The target is uL18, a protein of the bacterial large ribosomal subunit. The site lay across its beta strands and took in the neighboring loops and parts of the helices.

Target sequence: MVEVAKKTKRESWLGRKNRVRKKARGDQEKPRLAVYRSGKHIYAQIIDDIAGTTVTAASSREKEFLSSAGDSKGSDKDGAGKVGTLLGERAKAKGVERVVFDRNGFLYHGRVKALADAVREEGVKF

Starting 65-residue minibinder: QEETESELQGWFDSDPAEAAYVARTIIARRRAQLAEEGRSEDDRRHLRMMIEFFEGELADALARQ

Predicted starting complex, target first:
């Protein structure tokens, strides 16, 4: 395993070179669910890549999360789940029935899984 | 693959200058989109939401420097 070179090549997505991973693409029928997370927060959006528009979004920084999260935070699985519930509710209100999950090399576990599972619990198909 | 993605995220989270650079880049791009004509109010709302999120990420990154 060539771990020494990893930052140089992966550095391209860290903001210098390019987004080197192939991306799933969404459309109106099956928009793309994309997730970003940091140590303290998580953000997710549902995107129609053909139209170039965001159908809906949710995050651990928005007021609706903060007012309803109790002790949960964007840094933990419970908070990520609540962001997923918000996103799923908003997606259903917009008529989204199914999404393509953007797996851009990220693994389906932890906070990302908790968010995705909560979206699925709201009736959105993956 | 899990370990590689976790290491990448850890580097991003532990390198406040990189985190700030990424946040600034995203903010600038979304602000340019807000300046475009023809976007619905729903789309503008989501662009502002993304900008607000990354402004928070930028502030957190700068506080760690």
């Amino acid at each position: 395993m060539v771990e020494v070179a990893k930052k140089t090549k992966r550095e391209s997505w860290l903001g210098r070179k390019n987004r080197v991973r192939k991306k799933a693409r969404g459309d109106q029928e099956k928009p793309r669910l994309a997730v970003y997370r940091s140590g303290k927060h998580i953000y997710a959006q549902i995107i129609d890549d053909i139209a170039g528009t965001t159908v809906t979004a949710a995050s651990s920084r928005e007021k609706e999360f903060l007012s309803s999260a109790g002790d949960s935070k964007g840094s933990d699985k419970d908070g990520a789940g609540k962001v997923g519930t918000l996103l799923g509710e908003r997606a259903k209100a917009k008529g989204v029935e199914r999404v393509v999950f953007d797996r851009n090399g990220f693994l389906y576990h932890g906070r990302v899984k908790a968010l995705a599972d909560a979206v699925r619990e709201e009736g959105v198909k993956f | 693959q899990e370990e590689t993605e976790s290491e990448l995220q850890g580097w991003f989270d532990s390198d406040p200058a990189e985190a700030a650079y990424v946040a600034r880049t995203i903010i600038a791009r979304r602000r340019a989109q807000l300046a475009e004509e023809g976007r619905s109010e729903d789309d503008r709302r989501h662009l502002r939401m993304m900008i607000e999120f990354f402004e928070g990420e930028l502030a957190d990154a700068l506080a760690r420097q």

Every structure and binding verdict here came from computation, with nothing measured. Each candidate was made from the working design, meaning the best so far, and compared with it.

## Candidate 1

The change was W to Y at position 11, a binder loop residue that rested against target K7. The predicted hold on the target was neither firmer nor looser, so W11 stayed. The tyrosine found no steady partner and binder Q9 left target R37 as the pose shifted, suggesting that neither original contact was essential.

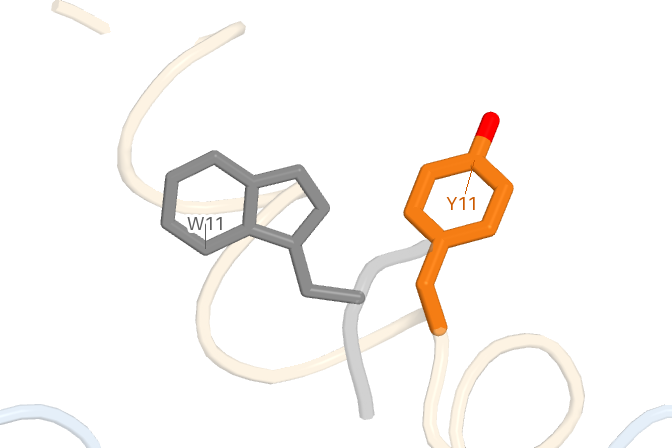
W to Y at position 11, with the old binder laid onto the new pose, the old side chain gray and the new orange; target residues, blue elsewhere, are too distant to appear. Throughout, dashed lines are the polar contacts of just the one model drawn; a bond that most other predictions lack is treated as absent in the text.

## Candidate 2

This paired R to E at position 39 with D to N at position 42. Binder loop residue R39 grazed target G52, while D42, in helix 3, formed a salt bridge with target K94. Together, the changes appeared to disfavor modelled binding and were dropped.

E39 had no steady contact. N42 hydrogen-bonded to the backbone of target T54, and binder H46 lost its own bond there. Giving up the salt bridge may explain the decline, though neither change was tested alone.

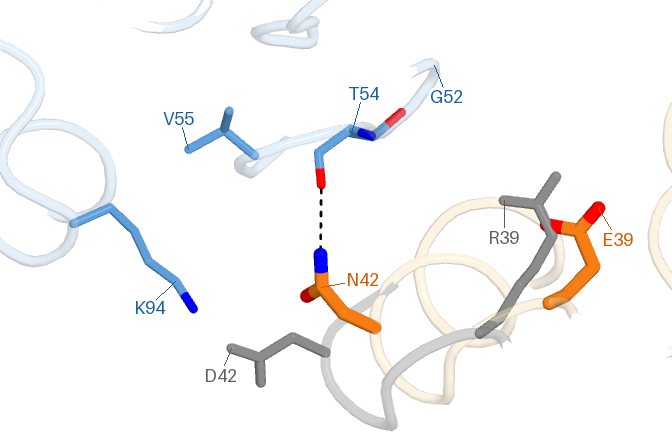
D to N at position 42 and R to E at position 39, with target G52, T54, V55 and K94.

## Candidate 3

Next came E to Q at position 7, a helix 1 residue without a steady target partner, and D to Y at position 42, the partner of target K94. Predicted binding dropped, and neither was kept.

Q7 stayed unengaged. Y42 lay against target V55 and K94 and bonded to the V55 backbone, while binder H46 lost its bond to target T54 and binder E57 its packing against target Y36. Both neutral replacements at 42 belonged to poorer candidates, hinting that the charge mattered.

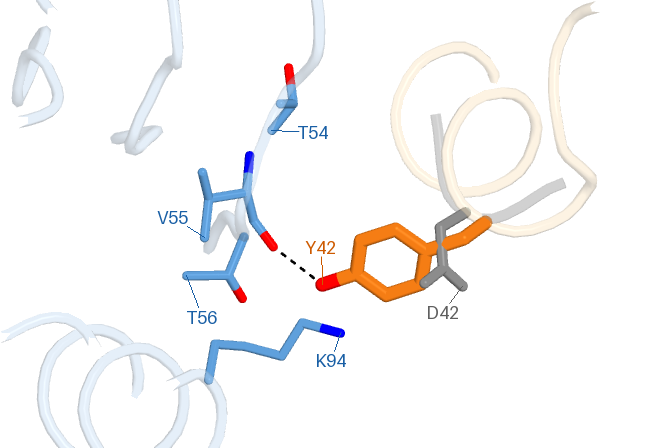
D to Y at position 42, with target T54, V55, T56 and K94.

## Candidate 4

The change was E to Y at position 57, in helix 3. The glutamate touched target Y36, hydrogen-bonded to S38 and formed a salt bridge with R61. Tyrosine was predicted to strongly disfavor complex formation, so E57 stayed.

The ring only brushed target Y36 and Y43, and binder Q9 and D13 lost packing as the pose moved. A bulky neutral side chain probably could not replace a carboxylate serving both a hydroxyl and an arginine.

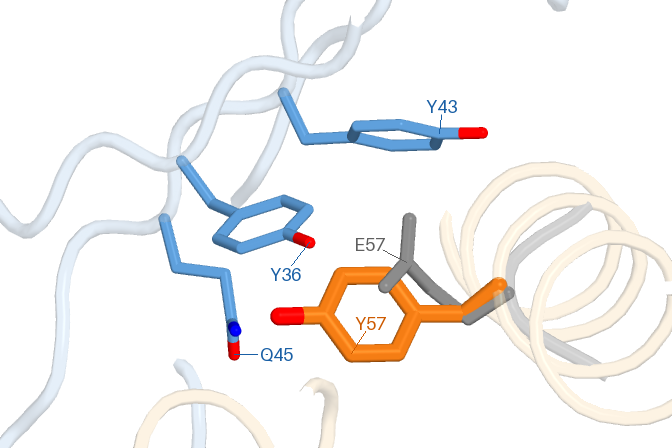
E to Y at position 57, old binder laid onto the new pose, with target Y36, Y43 and Q45.

## Candidate 5

Q to V at position 1 altered the binder's terminus, which leaned on target L107. Computed affinity was about unchanged, and Q1 was retained. Valine made no lasting contact, so this terminal interaction probably contributed little.

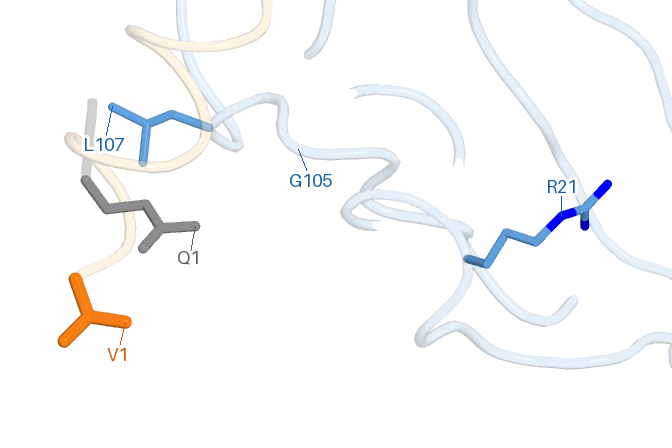
Q to V at position 1, with target R21, G105 and L107.

## Candidate 6

H to L at position 46 replaced a helix 3 residue that sat against target T54 and T56 and hydrogen-bonded to the T54 backbone. The swap did not move predicted binding and was not kept.

Leucine preserved the threonine packing without the bond. Meanwhile binder D43 left target T53, and binder E18 gained a salt bridge with target R10. The hydrogen bond may have been dispensable, or the new bridge may have offset its loss.

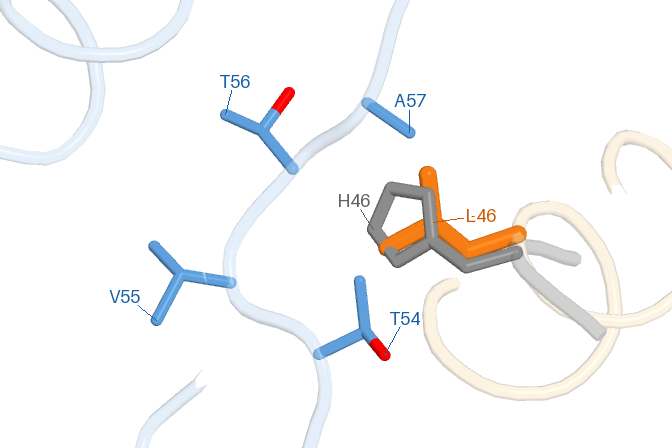
H to L at position 46, with target T54, V55, T56 and A57.

## Candidate 7

Y to A at position 21 trimmed a helix 2 residue with no steady target contact. Against the working design, the predicted hold was far looser, so Y21 stayed. The variant could not be placed reliably on the target. Interface contacts did not explain this, though the ring may have supported the binder's own fold.

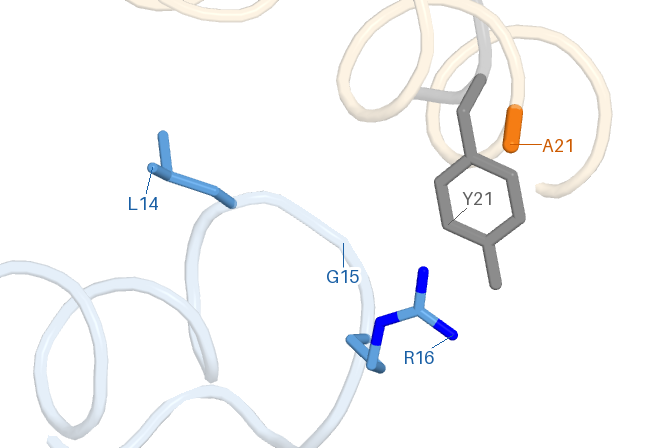
Y to A at position 21, laid onto the earlier design's pose, with target L14, G15 and R16.

## Candidate 8

V to M at position 22 changed the next residue in helix 2, which also lacked a steady target partner. On its own, it appeared binding-neutral in the model and was set aside. The pose shifted, but methionine did not engage the target either, which probably explains the indifference.

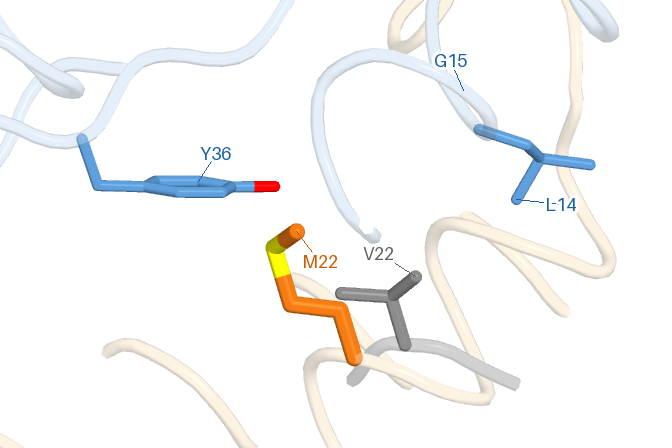
V to M at position 22, with target L14, G15 and Y36.

## Candidate 9

Helix 1 received E to D at position 5 and Q to Y at position 9. Binder E5 had touched target G105, and Q9 had touched target R37 and F106. Predicted binding rose, and this became the working design.

In the shifted pose D5 had no steady contact, while Y9 lay against target A34 and Y36 and hydrogen-bonded to Q45. Binder Y21 also met target R10. A ring with a polar tip plausibly suited these strands, but the gain belonged to the pair, since neither change was isolated.

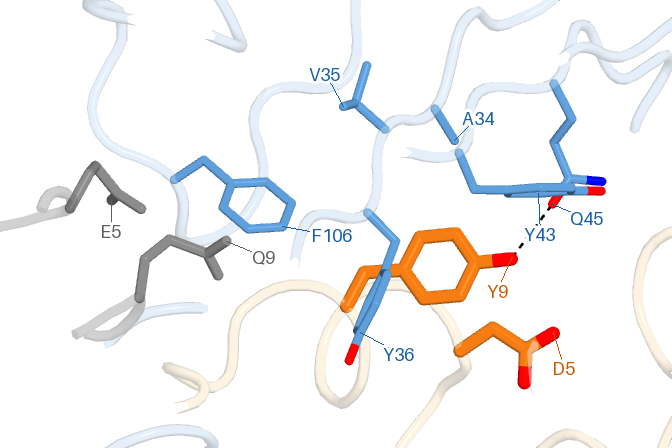
Q to Y at position 9 and E to D at position 5, old binder laid onto the new pose, with target A34, Y36, Q45 and F106.

## Candidate 10

This combined G to V at position 10 with H to M at position 46. G10, in helix 1, skimmed target W13 and the N104 to F106 loop, while H46 engaged target T54 and T56. The pair was predicted to disfavor complex formation and was dropped.

V10 met target W13, M46 kept the threonine packing without the backbone bond, and binder Y21 lost its packing against target R10. Since leucine had been tolerated at 46, the missing bond alone seemed an unlikely cause. Extra bulk at 10 or methionine's flexibility may have contributed.

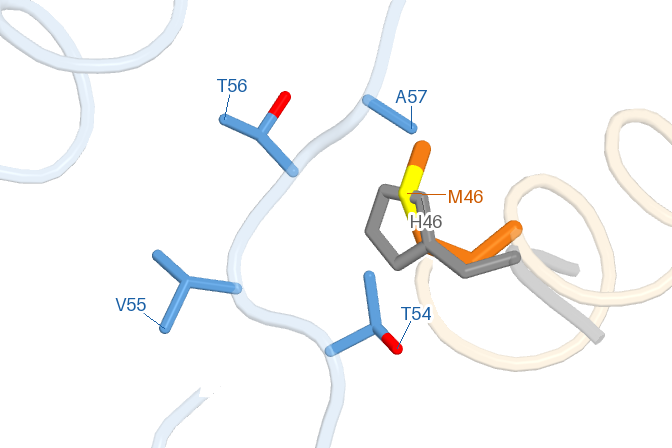
H to M at position 46, with target T54, V55, T56 and A57.

## Candidate 11

E to P at position 3 altered the binder's opening loop, where glutamate lightly touched target R10. Computed affinity improved, and the change was carried forward.

P3 rested against target W13, and hydrogen bonds appeared from binder S6 to target N104 and from binder E57 to target Y36. Proline often sits well on aromatic rings, and its rigidity may also have steadied the start of helix 1.

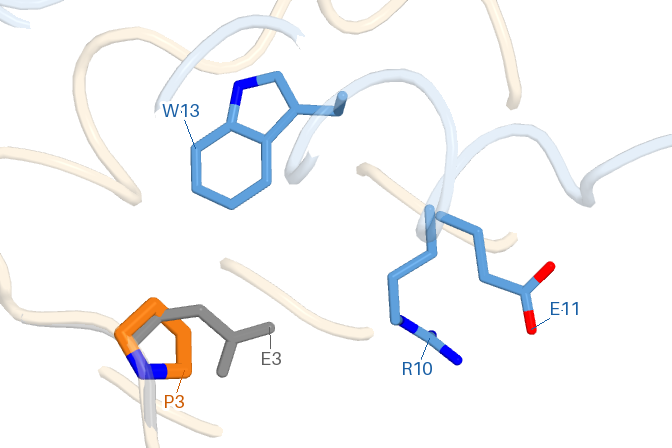
E to P at position 3, with target R10, E11 and W13.

## Candidate 12

The changes were L to E at position 8 and F to L at position 54. L8, in helix 1, grazed target W13, and F54, in helix 3, leaned on target Y36. The pair badly impaired predicted binding and was discarded.

Neither new residue held a contact. Binder S6 lost its bonds to target D102 and N104, and binder Y9 its bond to target Q45. Lost aromatic packing, a charge disturbing the binder's fold, or both could have been responsible.

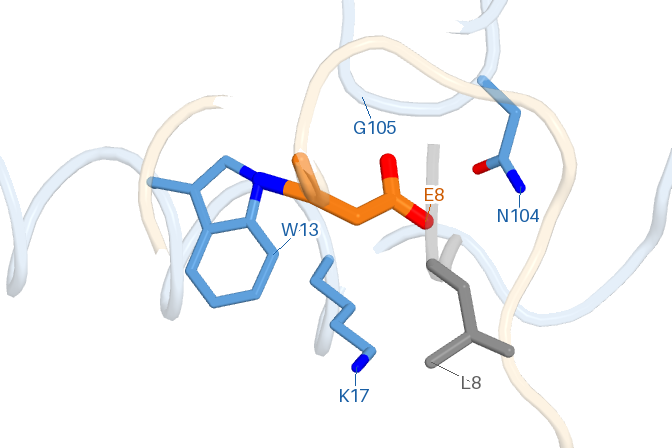
L to E at position 8, old binder laid onto the new pose, with target W13, K17, N104 and G105.

## Candidate 13

This joined D to A at position 15 with E to M at position 57. Binder loop residue D15 touched target K9, while E57 bonded to target Y36, S38 and R61. The modelled hold was far looser than the working design's, and neither change was kept.

A15 met target R16, and M57 lay against target Y36 and Y43 without the polar bonds. The pose moved, making new contacts elsewhere but breaking the hydrogen bonds of binder S6. Alongside candidate 4, this pointed to the lost carboxylate, although position 15 may have contributed.

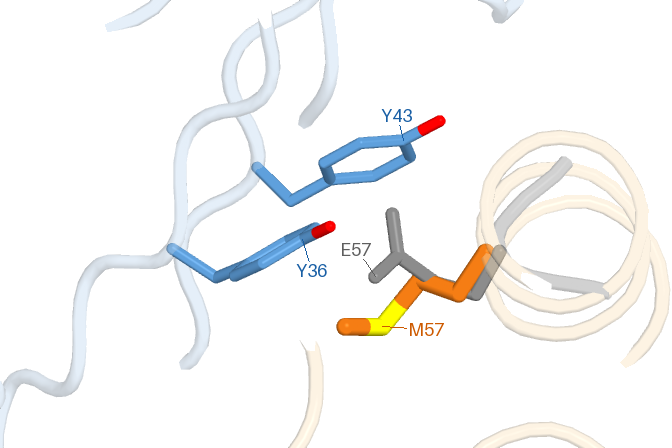
E to M at position 57, old binder laid onto the new pose, with target Y36 and Y43.

## Candidate 14

F to I at position 53 replaced a helix 3 ring nestled among target Y36, H41, I42, Y43, S59 and R61. Taken alone, it appeared to strongly disfavor modelled binding, so F53 stayed. No trustworthy pose emerged. The shorter, beta-branched isoleucine probably could not fill the space the flat ring had occupied.

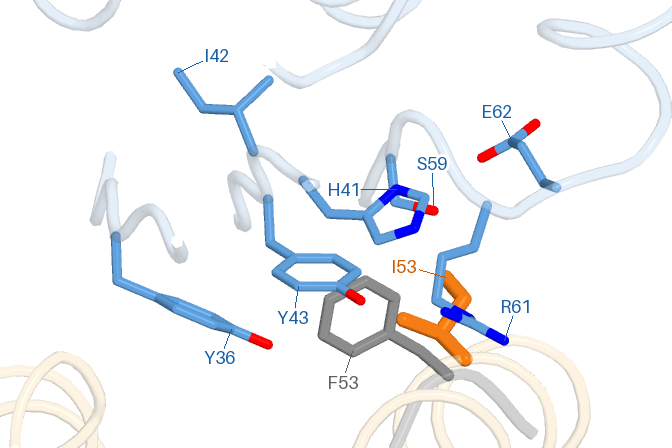
F to I at position 53, with target Y36, H41, I42, Y43, S59 and R61.

## Candidate 15

The change was Y to R at position 21, where the tyrosine now just brushed target R10. Predicted binding fell, and Y21 was retained. The arginine put a positive charge near target R10, and binder S6 lost its bond to target N104. Repulsion was a plausible factor, but alanine had also fared poorly here, suggesting that the ring itself mattered.

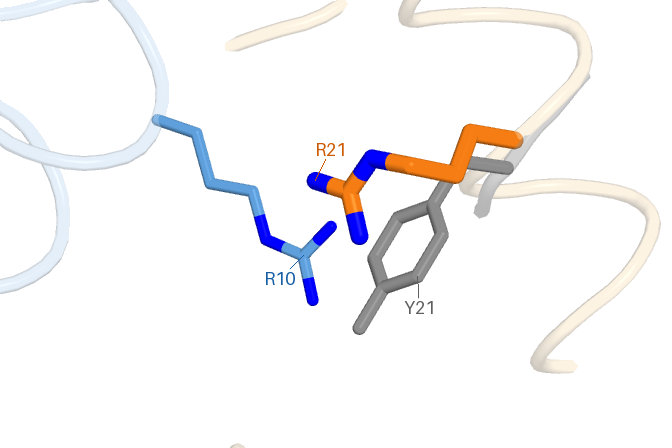
Y to R at position 21, with target R10.

## Candidate 16

F to D at position 12 replaced a binder loop residue lying against target R37. It was predicted to favor complex formation and joined the working design. D12 had no steady target partner, so direct contacts did not explain the gain. An acid may simply have suited these basic surroundings better than a hydrophobic ring.

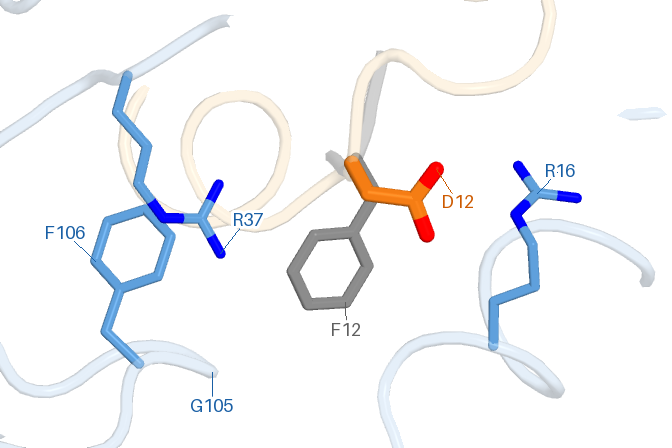
F to D at position 12, with target R16, R37, G105 and F106.

## The resulting design

Candidate 16 was the best overall, with predicted binding far better than the start's. It carried E to P at position 3, E to D at position 5, Q to Y at position 9 and F to D at position 12.

Final sequence: QEPTDSELYGWDDSDPAEAAYVARTIIARRRAQLAEEGRSEDDRRHLRMMIEFFEGELADALARQ

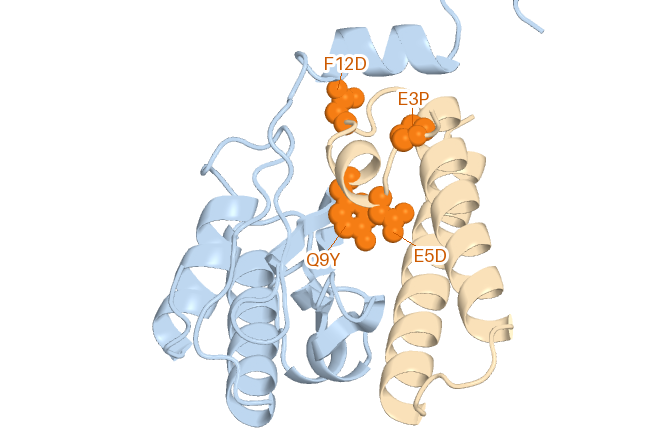
The final complex, target pale blue and binder pale orange, with side chains that differ from the start as orange spheres.

The predictions favored an interface built on binder helix 3, with phenylalanine at 53 among target Y36, H41 and Y43, and glutamate at 57 bonding to target Y36, S38 and R61. Paired changes gave weaker support for an aromatic at 54 and an acid at 42 facing target K94. Position 46 accepted histidine or leucine against the target's threonines.

Outside that helix, they favored proline at 3 against target W13, aspartate at 12, tyrosine at 21, and tyrosine at 9 reaching target Q45, tested together with aspartate at 5. They argued against removing the rings at 21 and 53, trading the carboxylate at 57 for hydrophobic bulk, or placing positive charge beside target R10.